Q: What surface does the binder cover on this target, the transposase IS200 like protein from Lacipirellulaceae?

A: Mainly a helix rich in arginine and lysine, and the proline-rich loop that follows it. Every structure and outcome here is computed, with effects judged by comparing modelled complexes rather than by measurement.

Q: The target's sequence is: MTPPRQHLEPTRTTWHITFGTYGTRLHGAAAPTVDRNHNQLGSPLLDPCDWRWEADRKRMNFEPRYLTSEQRVLIEASLPDICERGGWSYRTAAAQQDHVHLLVDVETAVHGEKVRRLVKRWLTQSLNPRWPLPKGAVWWAEQGSNIAVKEEAYLNRAYRYVLRQRATAAPDEA

The starting 75-residue minibinder is: MYPDLENMSKEKRYRYYESQLYQEILFLIQAIEEYEKNKDKPDPPELEDLLEEIKESRDEVIDTLQDYIDFVKSQ

Predicted starting complex, target first:
Amino acid sequence: MTPPRQHLEPTRTTWHITFGTYGTRLHGAAAPTVDRNHNQLGSPLLDPCDWRWEADRKRMNFEPRYLTSEQRVLIEASLPDICERGGWSYRTAAAQQDHVHLLVDVETAVHGEKVRRLVKRWLTQSLNPRWPLPKGAVWWAEQGSNIAVKEEAYLNRAYRYVLRQRATAAPDEA
Amino acid sequence: MYPDLENMSKEKRYRYYESQLYQEILFLIQAIEEYEKNKDKPDPPELEDLLEEIKESRDEVIDTLQDYIDFVKSQ
Repeated sequence: MTPPRQHLEPTRTTWHITFGTYGTRLHGAAAPTVDRNHNQLGSPLLDPCDWRWEADRKRMNFEPRYLTSEQRVLIEASLPDICERGGWSYRTAAAQQDHVHLLVDVETAVHGEKVRRLVKRWLTQSLNPRWPLPKGAVWWAEQGSNIAVKEEAYLNRAYRYVLRQRATAAPDEA
Repeated sequence: MYPDLENMSKEKRYRYYESQLYQEILFLIQAIEEYEKNKDKPDPPELEDLLEEIKESRDEVIDTLQDYIDFVKSQ
């Protein structure tokens, strides 16, 4: 069946957001991590009391996290409501065993990094009651990708790509 | 919609509160780091959104902590 044709909204920004689970390397993200952290490589040495450094050390003791089929289903079902909570227009999403994709429209002032941070936080709120993690464990990797979608051809390719990744059939919507 | 926390075993509820607090604190840290990364830029409206994100994240940490304290006291 042919997915619906997607159209860019001229007054909004469409973001393709991707992030991985804890301990997995986001496929295709390894090089951006190094490039995005260029200032970090040339930055002053971190203070031993830096609480960010301490949090990272504690997390290093856990195995990579892979999502179960049930968790993937819950994530995909939650993302439309999460987008509504944020005031954003959901297009589609997919959860794989080691990463999540979201296509979403936001007001131009809203940056994809904010969307990614809030989505991770609100998905965690959805997952934790059913699957509380061991002390010190987290669901998500710190990093991810936010691509502003500027062309309708790319939008439709990304939309079809994300649909192919889903654990569940697309929502039944009129 | 979240599962009913009151139907969890005591052990699972302790594990839930500890896990939720840890992860919420990390999200608060990330919001503060994002603010620090951007605070010297000449764009106040976006910076104001980051400050609101910090406030909301802080409030969630406090609410979860209060719920945890109440649970501990009820045991």

How are the steps compared?

A: Each is made on the reference, the best design so far, and judged against it. Edited residues always belong to the binder, and the residues they touch to the target.

Q: The first step puts lysine in place of Pro3, which rests on Pro129 and Arg130, and glutamine in place of Phe27, which lies against Lys120, Arg121 and Thr124. What happens?

A: The predicted effect is strongly negative, and no reliable binding pose emerges. Both edits replace nonpolar rings with polar chains, which probably costs packing.

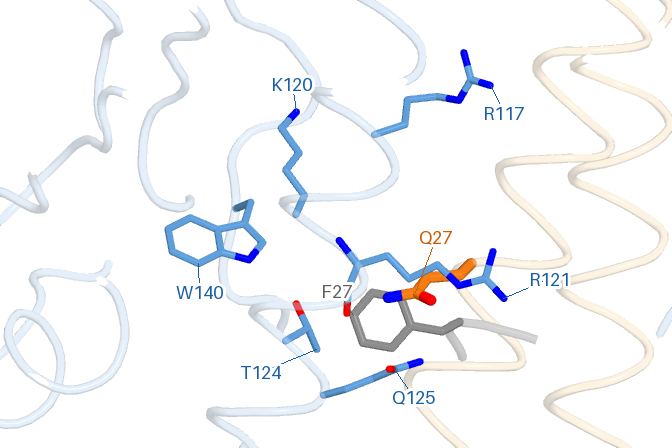
Glutamine (new, orange) in place of Phe27 (old, gray), near the target's Lys120, Arg121 and Thr124 (blue). Dashes in these pictures mark polar contacts in a single prediction; some don't hold up in repeat predictions, and the text doesn't count them.

Q: What about methionine in place of Glu53, which pairs with Arg117, and glutamine in place of Glu60, which pairs with Arg85 and Arg121 and hydrogen-bonds to Gln125?

A: This is expected to reduce affinity. Met53 packs against Lys114 and Arg117, and Gln60 keeps the hydrogen bond, but the salt bridges go. Some of that charge pairing likely matters on so basic a surface.

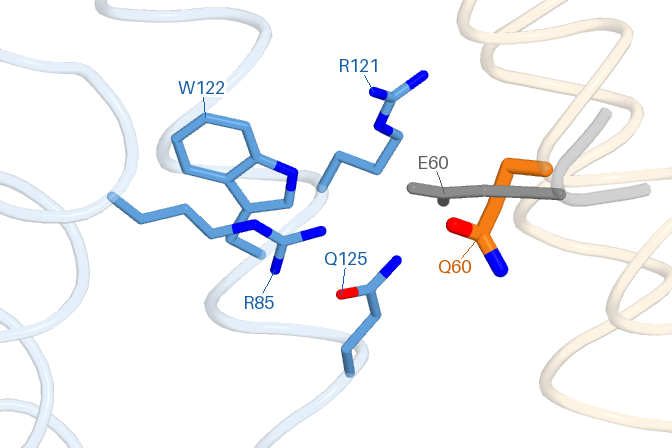
Glutamine in place of Glu60, near the target's Arg85, Arg121 and Gln125.

Q: Now isoleucine in place of Tyr22, and phenylalanine in place of Gln23? Tyr22 covers Gly136 and Val138. Gln23 touches Thr124 and Val138 and hydrogen-bonds to Asn128 and the Trp139 backbone.

A: Predicted affinity falls sharply, with no dependable pose. Phenylalanine cannot make glutamine's hydrogen bonds and isoleucine lacks tyrosine's flat face, so either may be responsible.

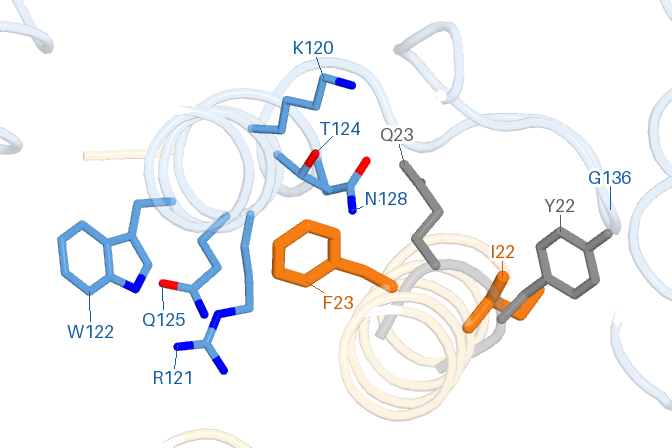
Isoleucine in place of Tyr22 and phenylalanine in place of Gln23, laid onto the reference pose near the target's Thr124, Asn128 and Gly136.

Q: And tyrosine in place of Phe27, with glutamine in place of Asp34's larger acidic cousin, Glu34? That glutamate pairs with Arg117 but sits near the like-charged Glu113.

A: The predicted effect is negative. Tyr27 keeps the ring's packing and adds a hydrogen bond to Thr124, while Gln34 only hydrogen-bonds to and packs against Arg117. The binder's Gln23 also releases Trp139. These losses may outweigh the hydroxyl's contribution.

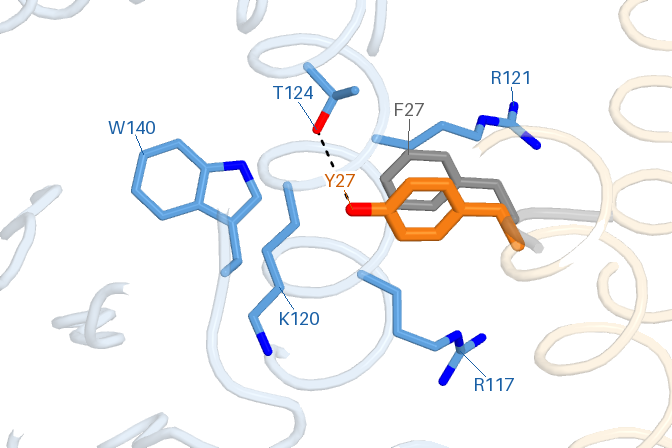
Tyrosine in place of Phe27, near the target's Lys120, Arg121 and Thr124.

Q: How about lysine in place of Met8, which leans on Pro129, and asparagine in place of Tyr22, over Gly136 and Val138?

A: That is expected to reduce affinity greatly, and the pose becomes uncertain. Both edits plausibly strip nonpolar cover from the target's loop.

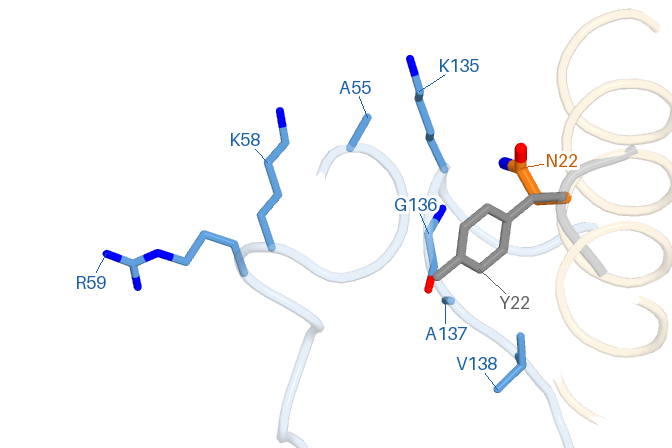
Asparagine in place of Tyr22, near the target's Gly136 and Val138.

Q: Next comes arginine in place of Leu26, which contacts Arg59, and serine in place of Asp49, which grazes Lys114. The result?

A: The pair is expected to enhance affinity and becomes the reference. Arg26 forms a salt bridge with Glu142, and Ser49 hydrogen-bonds to Lys114. Either new polar contact could explain the gain.

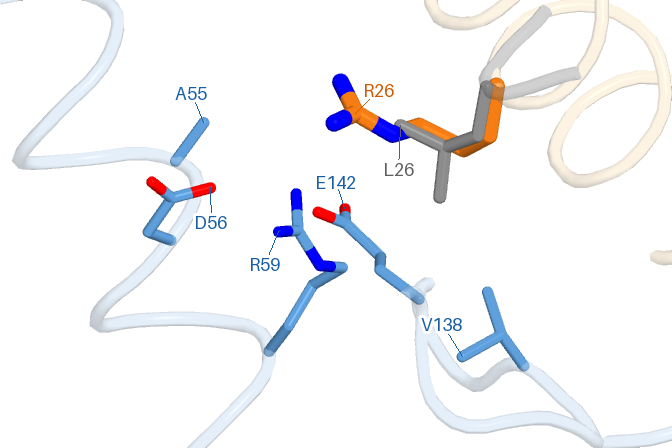
Arginine in place of Leu26, near the target's Arg59 and Glu142.

Q: What of valine in place of Arg26, Glu142's partner, and aspartate in place of Glu46, which brushes Ala109 and His111?

A: Here the predicted effect is negative. Val26 packs against Val138, and Asp46 holds no lasting contact. A small nonpolar contact seems a poor exchange for the salt bridge.

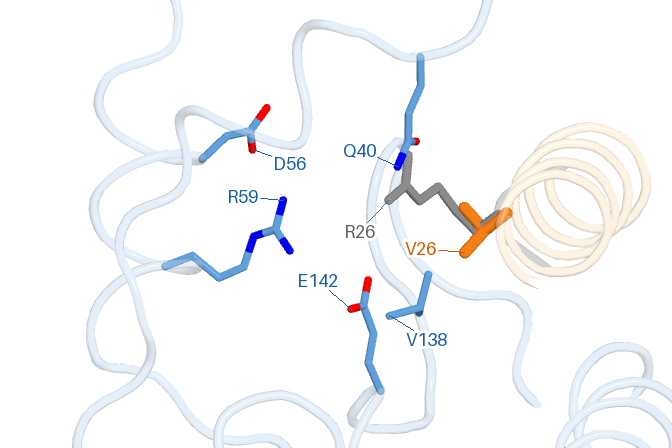
Valine in place of Arg26, near the target's Val138 and Glu142.

Q: Suppose histidine goes in place of Arg26, and aspartate in place of Glu53, which pairs with Arg117?

A: A large drop in affinity is predicted. His26 lies on Val138 without pairing with Glu142. Asp53 bridges to Lys114 and Arg117, but the binder's Glu60 loses its salt bridges. The broken Glu142 pairing is a likely contributor.

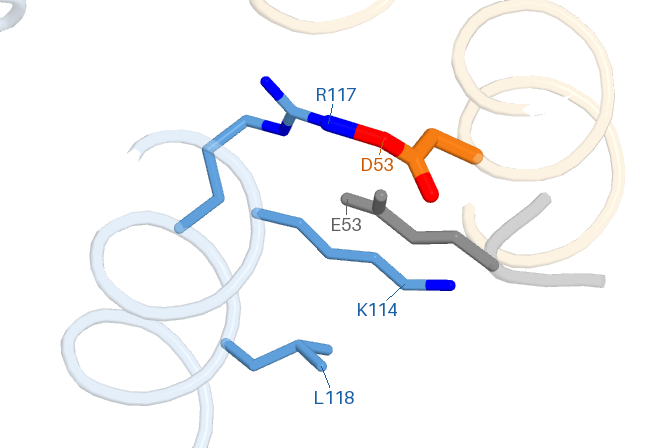
Aspartate in place of Glu53, near the target's Lys114, Arg117 and Leu118.

Q: Then tyrosine in place of Gln23, which bonds to Asn128 and Trp139, and methionine in place of Leu50, which only skims Arg117?

A: The predicted effect is very negative, leaving no trustworthy pose. As with phenylalanine, a bulky ring at position 23 may not fit where glutamine's amide does.

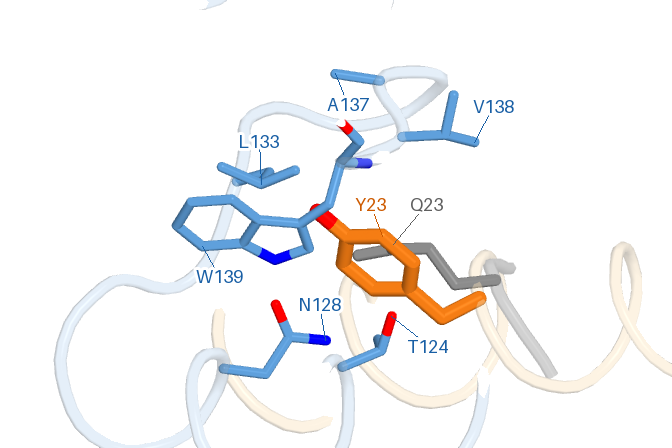
Tyrosine in place of Gln23, laid onto the reference pose near the target's Thr124, Asn128 and Trp139.

Q: What about alanine in place of Glu18, which has no stable contact, and tyrosine in place of Arg26, opposite Glu142?

A: These are expected to reduce affinity severely, again without a reliable pose. Losing arginine's charge is the likelier cause, though the alanine's role is not separated out.

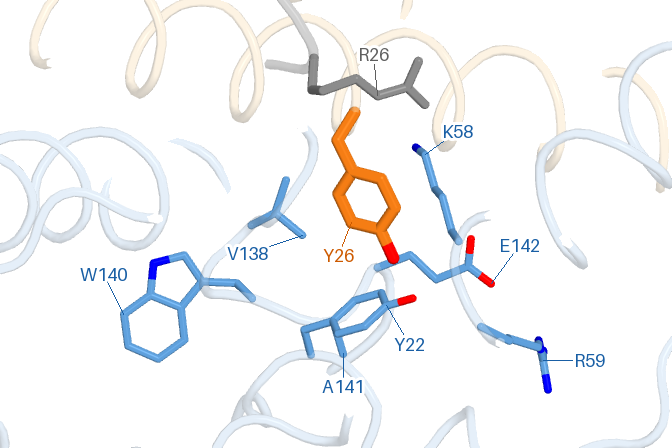
Tyrosine in place of Arg26, near the target's Arg59, Val138 and Glu142.

Q: And isoleucine in place of Asp4, which makes no lasting contact, with alanine in place of Ser57, which grazes Arg121?

A: The predicted effect is positive, and both carry forward. Ile4 settles on Pro129 and Arg130, while the binder's Pro3 leaves Pro129. Ala57 still only grazes Arg121. Isoleucine plausibly suits the proline ring and arginine's stem, and alanine may steady its helix.

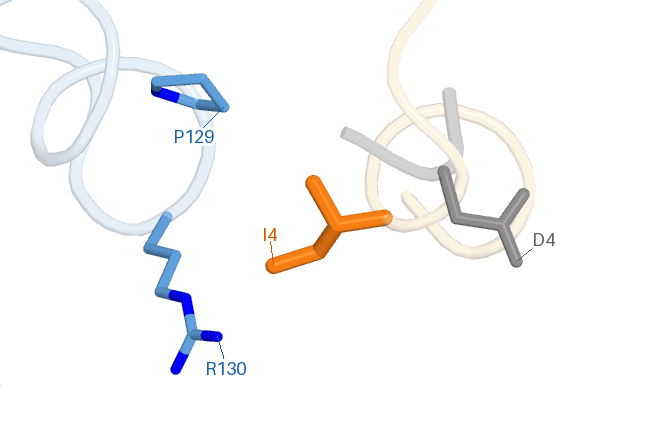
Isoleucine in place of Asp4, near the target's Pro129 and Arg130.

Q: How does tryptophan in place of Ala57, beside Arg121, fare with asparagine in place of Glu60, which holds Arg85, Arg121 and Gln125?

A: This step is expected to reduce affinity. Trp57 packs against Arg121 and Gln125, while Asn60 hardly reaches Gln125. The binder shifts, loosening its hold on Pro129 and Arg130, perhaps to accommodate the large ring.

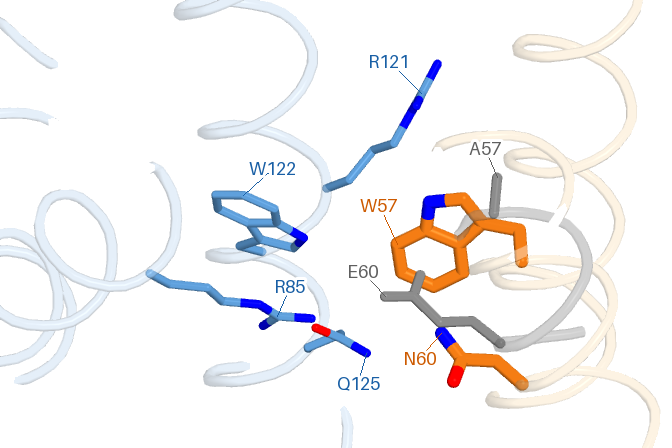
Tryptophan in place of Ala57 and asparagine in place of Glu60, near the target's Arg85, Arg121 and Gln125.

Q: What if tyrosine in place of Arg26, Glu142's partner, comes with aspartate in place of Glu53, which meets Arg117 and Leu118?

A: Predicted affinity drops steeply. Tyr26 rests on Val138, and Asp53 pairs with Lys114 and Arg117 but leaves Leu118. The binder's Tyr22 and Gln23 also lose loop contacts, suggesting that the damage spreads beyond the lost Glu142 bridge.

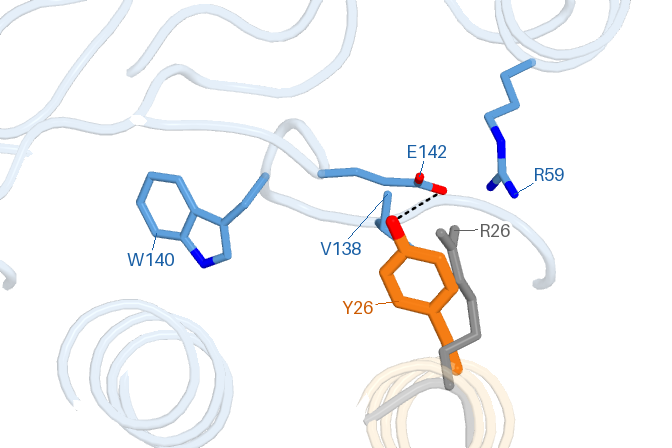
Tyrosine in place of Arg26, near the target's Val138 and Glu142.

Q: And valine in place of Arg26, with phenylalanine in place of Gln30, which only brushes Glu142?

A: The predicted effect is markedly negative. Val26 scarcely touches Val138, Phe30 lies against Glu142, and the binder's Ser19 loses its hydrogen bond to Asn128. A ring probably cannot replace a positive charge beside that carboxylate.

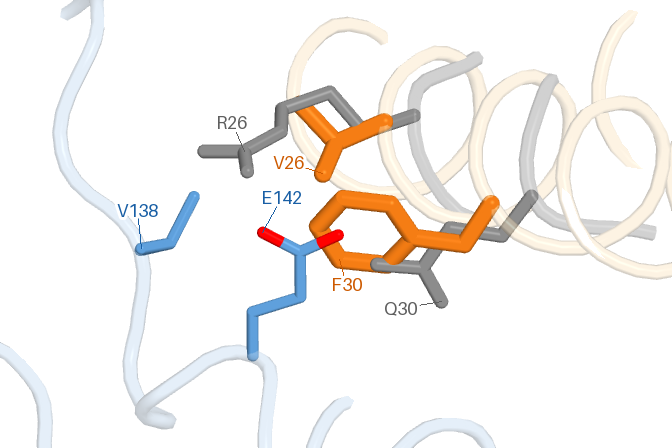
Valine in place of Arg26 and phenylalanine in place of Gln30, near the target's Val138 and Glu142.

Q: This step has asparagine in place of Tyr2, glutamine in place of Arg15, aspartate in place of Glu34 and glycine in place of Glu60. Tyr2 touches Pro129, Arg15 holds Pro132 and Pro134, Glu34 pairs with Arg117, and Glu60 with Arg85 and Arg121. What follows?

A: Together they are expected to enhance affinity, giving a new reference. Gln15 hydrogen-bonds to the backbone of Pro132 and Leu133, and Asp34 keeps the Arg117 bridge. Asn2 and Gly60 make little contact, but the binder's Glu24 now engages Arg121 and Gln125, apparently taking over from Glu60. No single edit can be credited.

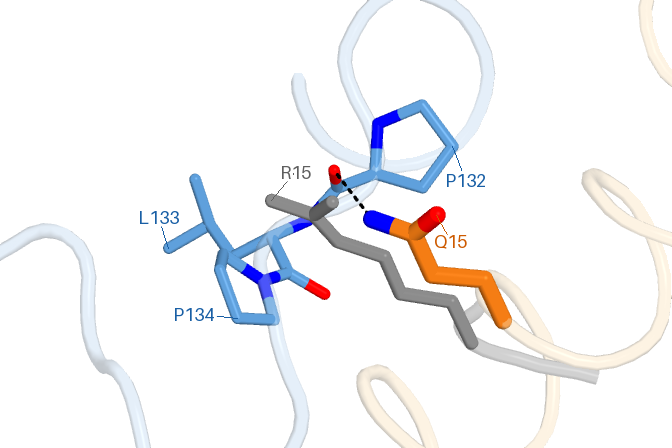
Glutamine in place of Arg15, near the target's Pro132, Leu133 and Pro134.

Q: What about lysine in place of Arg26, which pairs with Glu142 near the like-charged Arg59, and alanine in place of Glu48, which has no regular partner?

A: Predicted affinity is essentially unchanged, so the reference stays. Lys26 keeps the salt bridge and touches Val138, while Ala48 stays uninvolved. The charge seems to matter more than which residue carries it.

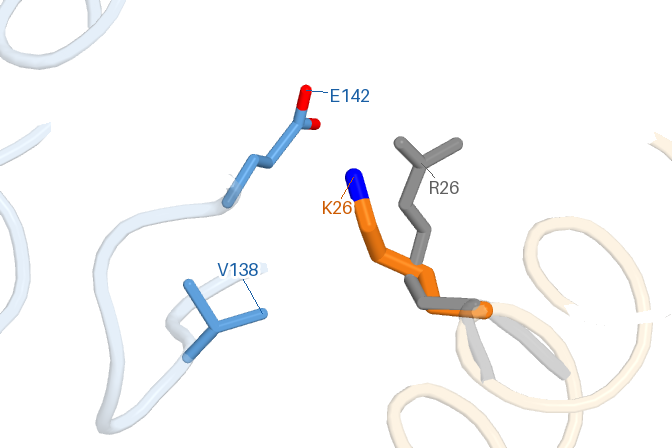
Lysine in place of Arg26, near the target's Val138 and Glu142.

Q: Now leucine in place of Tyr22, phenylalanine in place of Arg26, and aspartate in place of both Glu46 and Glu53? Tyr22 covers Gly136 and Val138, Arg26 pairs with Glu142, Glu46 grazes Ala109, and Glu53 meets Lys114, Arg117 and Leu118.

A: The set is expected to reduce affinity. Leu22 barely reaches the loop, Phe26 trades Glu142 for Val138, and Asp46 changes little. Asp53 keeps Arg117 but loses Leu118. Several losses probably add up.

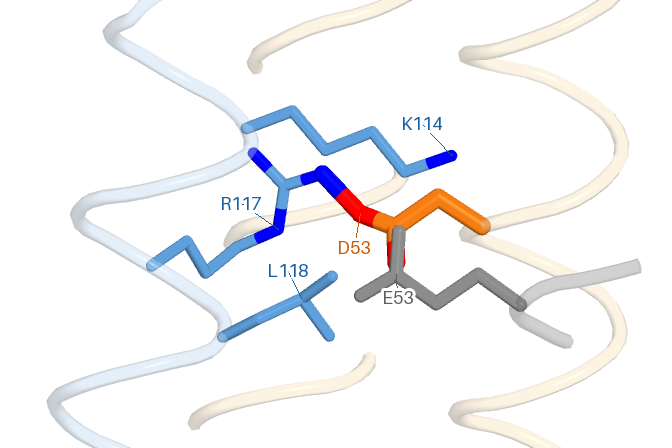
Aspartate in place of Glu53, near the target's Lys114, Arg117 and Leu118.

Q: And phenylalanine in place of Leu5, asparagine in place of Tyr22, and leucine in place of both Glu24 and Lys37? Leu5 brushes Pro129, Tyr22 lies on the loop, Glu24 holds Arg121 and Gln125, and Lys37 pairs with Glu113.

A: The predicted effect is heavily negative, with no settled pose. Removing the tyrosine ring along with charge pairs likely takes away too much.

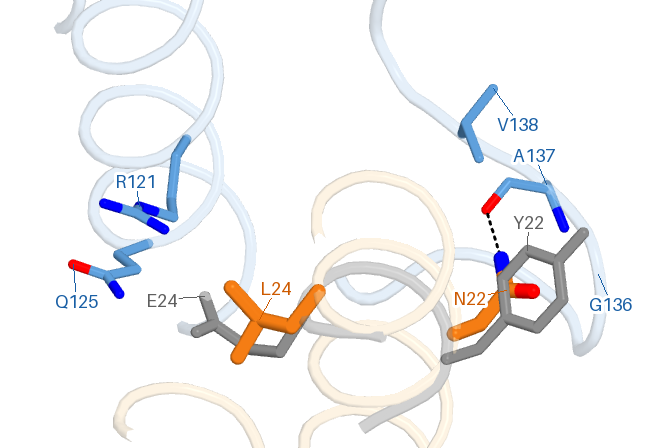
Asparagine in place of Tyr22 and leucine in place of Glu24, near the target's Arg121, Gln125 and Val138.

Q: Which design is best overall?

A: The reference from the step that introduces Gln15, with a confidently modelled interface and predicted affinity far above the start. It carries Asn2, Ile4, Gln15, Arg26, Asp34, Ser49, Ala57 and Gly60.

Its sequence is: MNPILENMSKEKRYQYYESQLYQEIRFLIQAIEDYEKNKDKPDPPELESLLEEIKEARDGVIDTLQDYIDFVKSQ

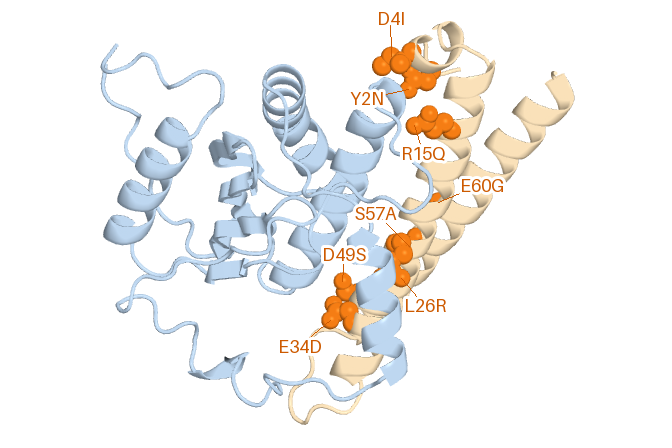
The final complex, with the target pale blue, the binder pale orange and side chains that differ from the start as orange spheres.

Q: What does this target want from a binder?

A: Since the edits come in groups, these preferences are inferences. Along the target's basic helix, the predictions favor acidic binder residues: Glu24 for Arg121, and Asp34 and Glu53 for Arg117. Phe27 packs against Lys120 and Arg121, and Ser49 hydrogen-bonds to Lys114. The target's Glu142 calls for arginine or lysine at binder position 26, and its Glu113 is met by Lys37.

Around the target's Pro129 and Pro132, the predictions favor nonpolar cover from Ile4, Met8 and Tyr16, with Tyr22 over Gly136 and Val138. Compact polar residues supply the hydrogen bonds: Gln15 and Ser19 to the loop backbone, and Ser19, Gln20 and Gln23 to Asn128.

They disfavor designs that lose the positive charge at binder position 26, replace Tyr22, put a ring at 23 or 57, or shorten or neutralize Glu53.